Designing a minibinder against a PF20097 family protein

A site that mixes greasy side chains, backbone groups and charges of both signs asks a binder to do several things at once: cover the nonpolar surface, replace the hydrogen bonds of displaced water, and arrange its own charges to suit. Here that site belongs to a PF20097 family protein from Intestinimonas, possibly a single domain of it. Every structure and binding outcome below comes from computation, not experiment.

Target sequence: MRCPCCGQEMEEGCLGTREGYGLFFVARPEELPSVFDTRKQIEAAGTVILDGPRHTRRRDSHCPAHLCRSCGKILIDCGT

Starting 74-residue minibinder: GPIYASIEVENPENGSGSITIILIRVSKENAEKILEIIRELVRSGRRIRIIRLQSGEREISVEEFIEELERIAQ

Computed backbone of the complex, before any changes:
């Protein structure tokens, strides 16, 4: 999928949280961070941090998404 | 297709500038997932600007947006 702003190929992945540890975008095949991942490990994997990491007890929630790193845009199509 | 909303999240921790989340479609099945994401952003303390694009471009408050999503999730 190409970015509507700049035309570059977008990274396929998901936006969400796992065990409420924060809010991240991860590119496939990376998994959403858990409480066992340090910030250093998360950054080294190329993950975009929108919130956290921090301890929380919220449930998992995630959606398929596409990222354009150069434009800073995350596209979510959560409908059918 | 039409964009449901644009969510601008200022000053993400990973660098300068902002991240914009573009919601293309929101369904009853996915509204709770989107709600959890929005609630996490609110808890982060970051400034969030929401422009609802369905039925005309309009900036709305986070509270209004959450209420809209809750109605869809019902």
């Amino acid at each position: 999928m190409r970015c509507p702003c700049c035309g570059q190929e977008m990274e396929e992945g998901c936006l969400g949280t796992r065990e409420g540890y924060g809010l991240f975008f991860v590119a496939r095949p990376e998994e959403l961070p858990s409480v066992f991942d340090t910030r250093k490990q998360i950054e080294a994997a190329g993950t975009v941090i929108l919130d956290g990491p921090r301890h929380t007890r919220r449930r998992d929630s995630h959606c398929p998404a596409h990222l354009c790193r150069s434009c800073g845009k995350i596209l979510i199509d959560c409908g059918t | 297709g039409p964009i449901y909303a644009s969510i601008e999240v200022e000053n993400p921790e990973n660098g300068s500038g902002s991240i914009t989340i573009i919601l293309i479609r929101v369904s009853k099945e996915n509204a709770e997932k989107i709600l959890e994401i929005i609630r996490e952003l609110v808890r982060s303390g970051r400034r969030i600007r929401i422009i609802r694009l369905q039925s005309g471009e309009r900036e709305i408050s986070v509270e209004e947006f959450i209420e809209e999503l809750e109605r869809i999730a019902q």

The binder begins with its second strand paired against target I74 and I76, and its first helix lying across target L15, L23 and R58. Each round makes swaps in the reference, the best design so far. Residues belong to the binder unless marked as the target's.

Round 1. Does E36->G/L41->Y make the binder stick better to the target?

Prediction: No, it makes binding far worse. In the reference helix, E36 forms a salt bridge with target R58, and L41 rests on target L23. The variant cannot be placed reliably, so its contacts are unknown. Glycine may loosen the helix, and tyrosine may be too bulky.

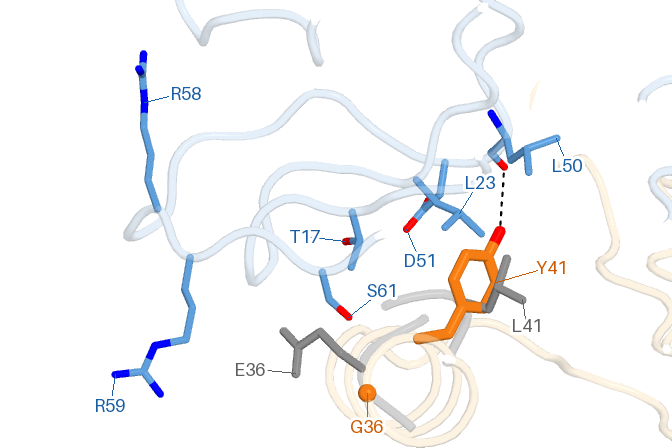
E36->G/L41->Y near target L23, R58 and S61, with old side chains gray, new ones orange and target residues blue. Dashes in these pictures mark polar contacts in a single prediction; some don't hold up in repeat predictions, and the text doesn't count them.

Round 2. A quick check on K33->Y/I34->L: gain, loss, or wash?

Prediction: Loss. Y33 keeps the helix's contact with target C63 and adds target S61 and a hydrogen bond to the target L15 backbone. Position 34 only grazes the target either way. Elsewhere, I24 leaves target I76 and E40 loses its salt bridge to target R58, which may outweigh the additions.

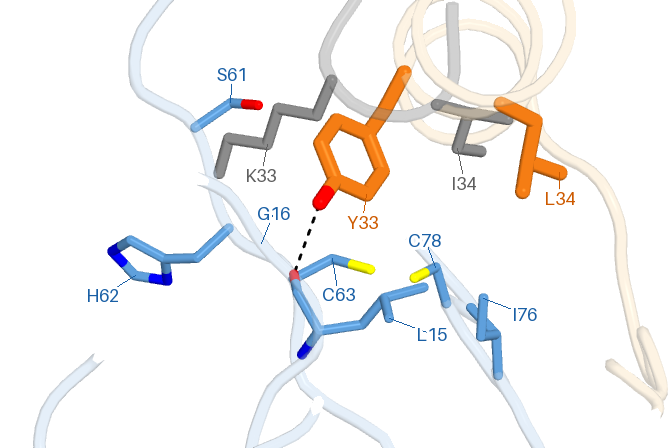
K33->Y/I34->L beside target L15, S61, C63 and I76.

Round 3. If E40->Q/R43->D were the only difference from the reference, would binding remain the same?

Prediction: No, it would increase. On the helix, E40 pairs with target R58 but sits near the negative target D51. Neutral Q40 instead hydrogen-bonds to that aspartate and the target G22 backbone. D43 takes over the salt bridge to target R58, where R43 only lay against it. Better charge matching is the likely reason, and both swaps carry forward.

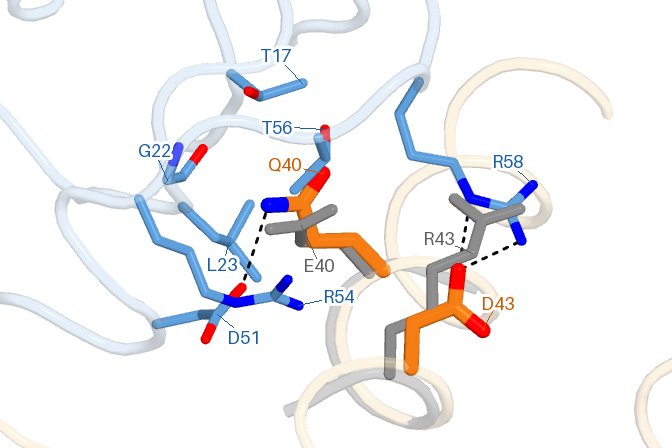
E40->Q/R43->D among target G22, D51 and R58.

Round 4. Does T20->L/I24->K make this a weaker binder?

Prediction: Yes, a far weaker one. Loop residue T20 makes backbone hydrogen bonds with target G72 and I74, whereas L20 pairs with target I74 and I76, suggesting that the strand slips. K24 only brushes target D77 and G79, giving up the isoleucine's packing and backbone bond with target I76.

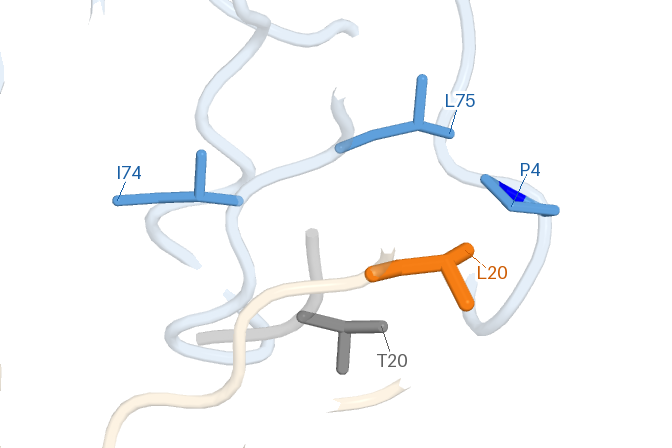
T20->L near target P4, I74 and L75, with the old binder laid onto the new pose.

Round 5. Would R39->Q/R46->L tighten the binder's hold?

Prediction: No, it makes binding worse. Helix residue R39 lies against target R58 despite their like charges, while Q39 finds no lasting partner. In the loop, L46 touches target D51 but lacks the arginine's hydrogen bond to the target L50 backbone. Salt bridges from E13 to target R39 and from E36 to target R58 also disappear, perhaps costing more than the relieved repulsion returns.

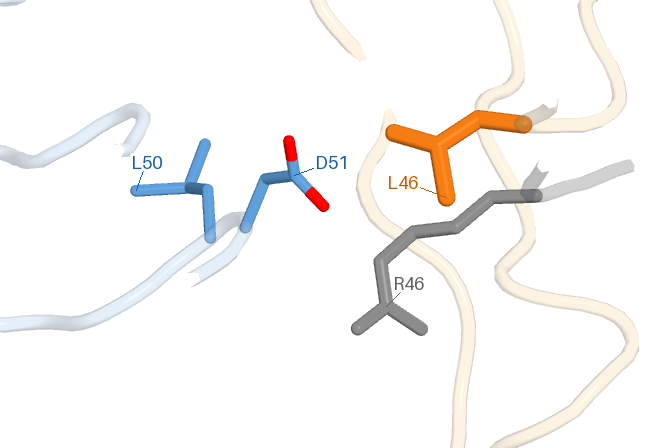
R46->L beside target L50 and D51.

Round 6. Is R25->E/L41->T a gain, a loss, or a wash?

Prediction: A large loss. Strand residue R25 forms a salt bridge with target D77, and E25 puts a like charge there instead. The smaller, more polar T41 hardly reaches target L23, which leucine covers. Either change could account for the decline.

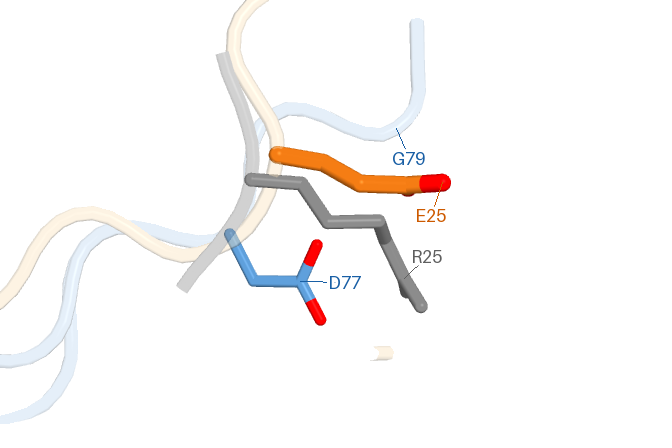
R25->E beside target D77 and G79.

Round 7. With only P12->S/R46->N changed, would binding stay the same?

Prediction: Yes, about the same. Loop position 12 has no stable contact before or after. N46 trades the hydrogen bond to the target L50 backbone for one to target D51, plausibly an even exchange. The reference stays as it is.

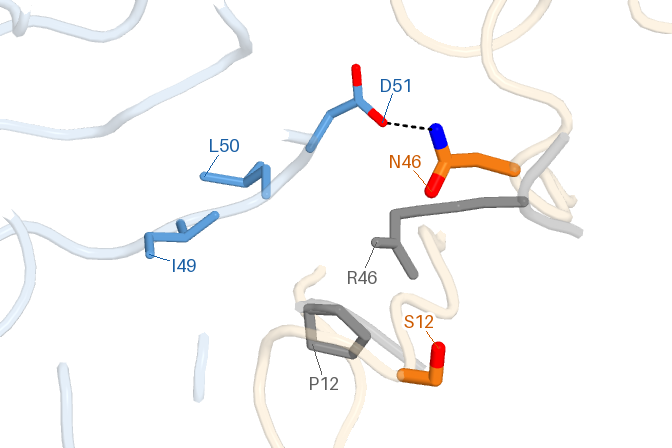
P12->S/R46->N with target I49, L50 and D51.

Round 8. Might T20->V/S44->D weaken the binder?

Prediction: Yes, greatly. In the reference, T20 pairs with the backbone of target G72 and I74, and helix residue S44 sits against target D51. No dependable bound structure emerges for the variant. Repulsion between D44 and target D51 is a reasonable guess, though valine may contribute.

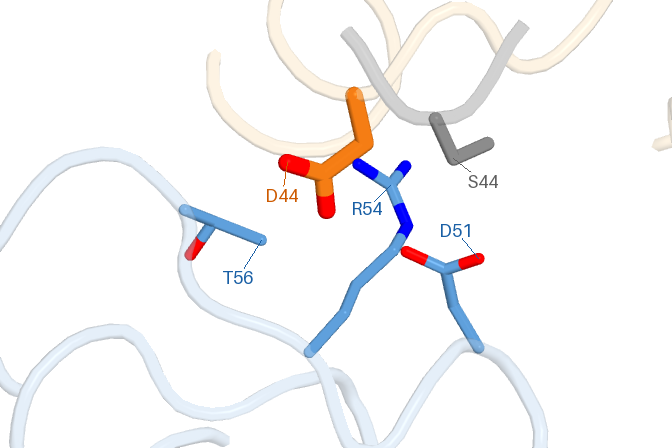
S44->D near target D51, R54 and T56.

Round 9. Does K33->I/L41->S help the binder stick?

Prediction: No, it makes binding far worse. I33 still meets target C63 and adds target H62, but the hydrogen bond to target S61 goes. S41 scarcely touches target L23, and S44 leaves target D51. The helix probably misses the leucine's nonpolar bulk, although that swap is not tested alone.

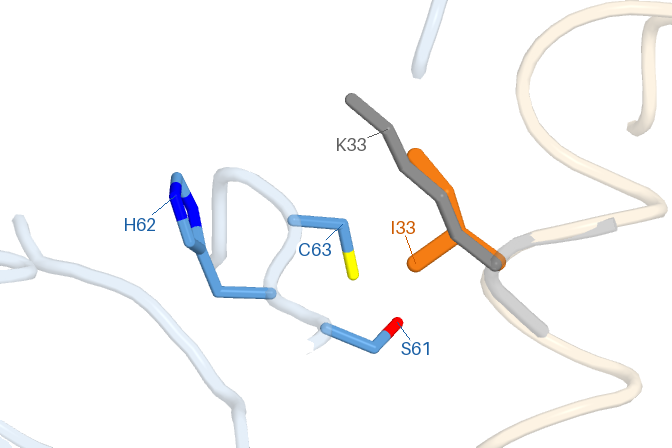
K33->I beside target S61, H62 and C63.

Round 10. Consider I22->M/L23->F/R46->W: gain, loss, or wash?

Prediction: Loss. On the strand, M22 keeps the isoleucine's contacts and adds target P4, while F23 stays on target I76. W46 exchanges a hydrogen bond for broad packing over target L23 and L50 through P53. However, the binder shifts, losing the T20 backbone bond to target G72, the E13 salt bridge to target R39 and the I24 contact with target I76. The extra bulk may displace it.

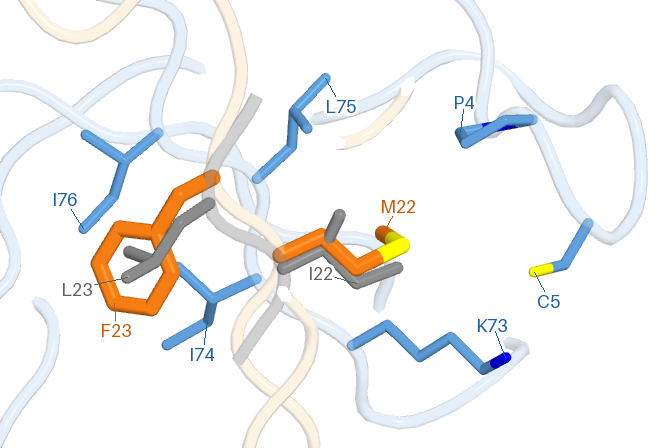
I22->M/L23->F with target P4, K73, L75 and I76.

Round 11. Would binding be unchanged by R25->Q/I37->L?

Prediction: No, it would decrease sharply. Glutamine cannot reproduce the R25 salt bridge to target D77, and leucine reshapes the helix side chain resting on target L15 and L23. The variant's placement is too uncertain to show which matters.

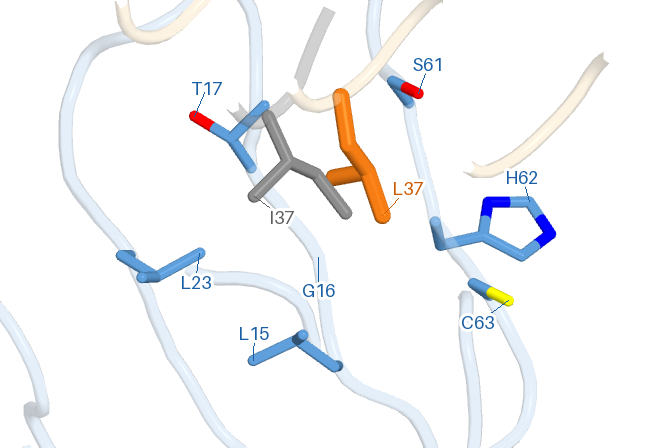
I37->L near target L15, L23 and C63.

Round 12. Does I37->M/R39->L/R58->K give a weaker binder?

Prediction: Not weaker; stronger, in fact. M37 retains the isoleucine's contacts with target L15 and L23 and extends to target S61, H62 and C63, suggesting that a long, flexible side chain fills this space better. L39 keeps the packing against target R58 without the arginine's like charge. The binder's own position 58, in a loop, has no steady contact either way. All three swaps enter the reference.

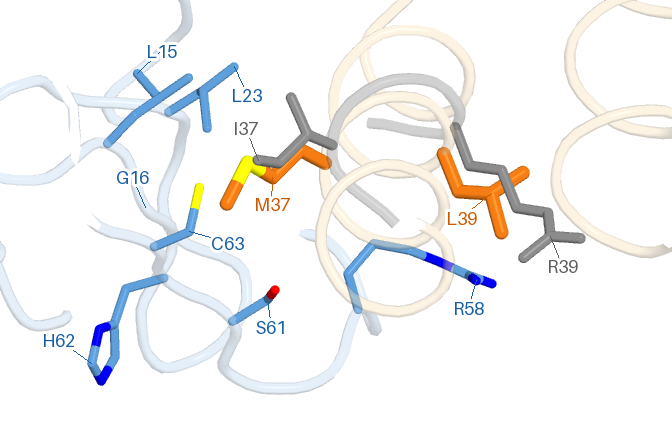
I37->M/R39->L among target L15, L23, R58 and H62.

Round 13. Does I19->T/L41->F improve the binder's grip?

Prediction: No, it makes binding far worse. In the reference, loop residue I19 nestles against target L50 and I74, and L41 against target L23 and D51. The variant has no trustworthy pose. Threonine may be too polar for the first patch, or phenylalanine too large for the second.

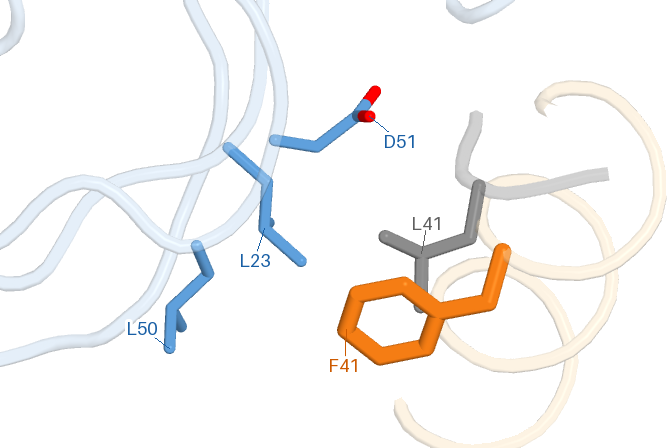
L41->F near target L23, L50 and D51.

Round 14. How about E13->R/R25->L: gain, loss, or wash?

Prediction: Loss. Loop residue E13 only skims target R39 in this reference; R13 brings a like charge near it, though it also pairs with target E43. L25 makes a backbone bond with target I76 but surrenders the salt bridge to target D77. The overall charge match seems poorer.

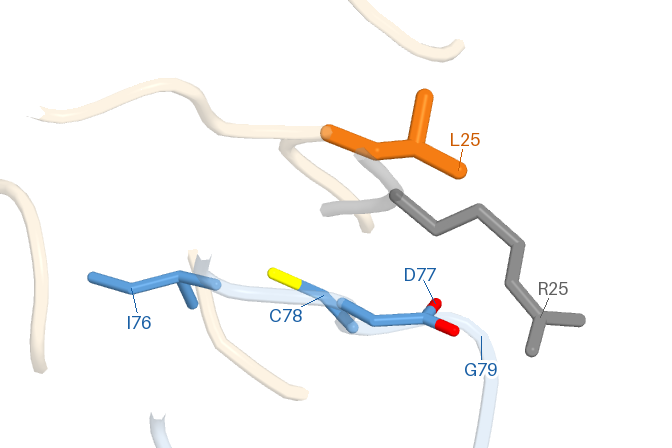
R25->L beside target I76, D77 and G79.

Round 15. If G17->P/I21->E were the only change, would binding hold steady?

Prediction: No, it would increase. G17 has no regular partner, whereas P17 rests on target V48 and R69 and may stiffen the loop. I21 packs against target L15, L50 and I76; E21 instead forms a salt bridge with target K73 and a backbone bond with target I74. T20 and I22 lose their bonds to that residue, suggesting that the strand pairing realigns. Both swaps carry forward.

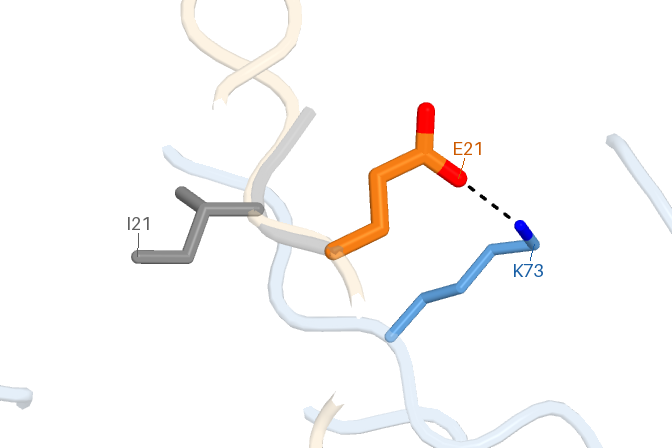
I21->E beside target K73, with the old binder laid onto the new pose.

Round 16. Is the binder weaker with E21->T/Q40->E/D43->R?

Prediction: Yes, far weaker. T21 keeps the backbone bond to target I74 but loses the salt bridge to target K73. E40 replaces hydrogen bonds to target D51 and T56 with a like charge near that aspartate, and R43 turns the salt bridge with target R58 into likely repulsion. This agrees with round 3, although the swap at 21 may share the blame.

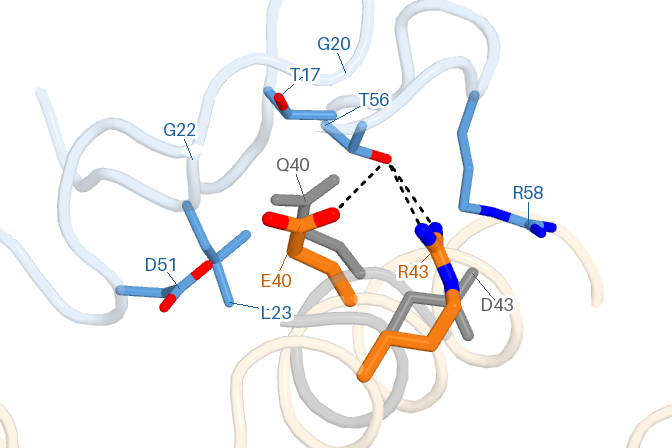
Q40->E/D43->R among target G22, D51, T56 and R58.

The best design overall comes from round 15 and carries G17->P/I21->E/I37->M/R39->L/E40->Q/R43->D/R58->K. It is predicted to bind far better than the start, with a confidently modelled interface.

Final sequence: GPIYASIEVENPENGSPSITEILIRVSKENAEKILEMILQLVDSGRRIRIIRLQSGEKEISVEEFIEELERIAQ

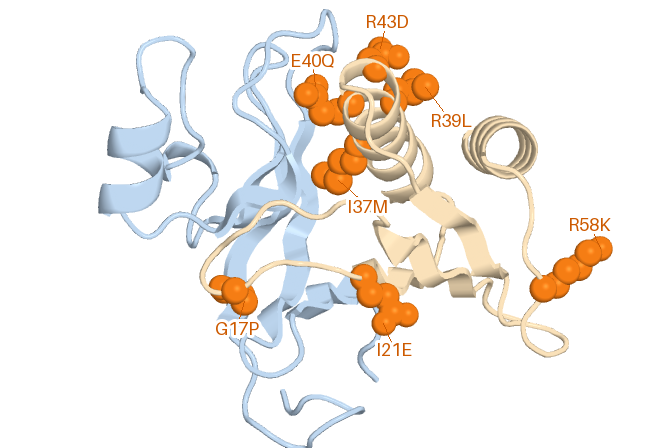
The final complex, with the target pale blue, the binder pale orange and side chains that differ from the start as orange spheres.

What does this target want? The swaps come in groups, so individual preferences are inferences. The predictions favor a binder whose backbone, from 20 to 25, pairs with target G72, I74 and I76, supported by nonpolar side chains at 19 and 22 to 24. They also favor proline at 17 together with glutamate at 21, facing target K73, and keeping arginine at 25 beside target D77.

On the helix, they favor methionine at 37 and leucine at 41 over target L23, a neutral hydrogen-bonding residue at 40 beside target D51, and leucine at 39 with aspartate at 43 against target R58. They argue against acids at 40 or 44, arginine at 43, and aromatic or small polar replacements at 41. At loop position 46, arginine or asparagine is tolerated, while designs with leucine or tryptophan fare worse.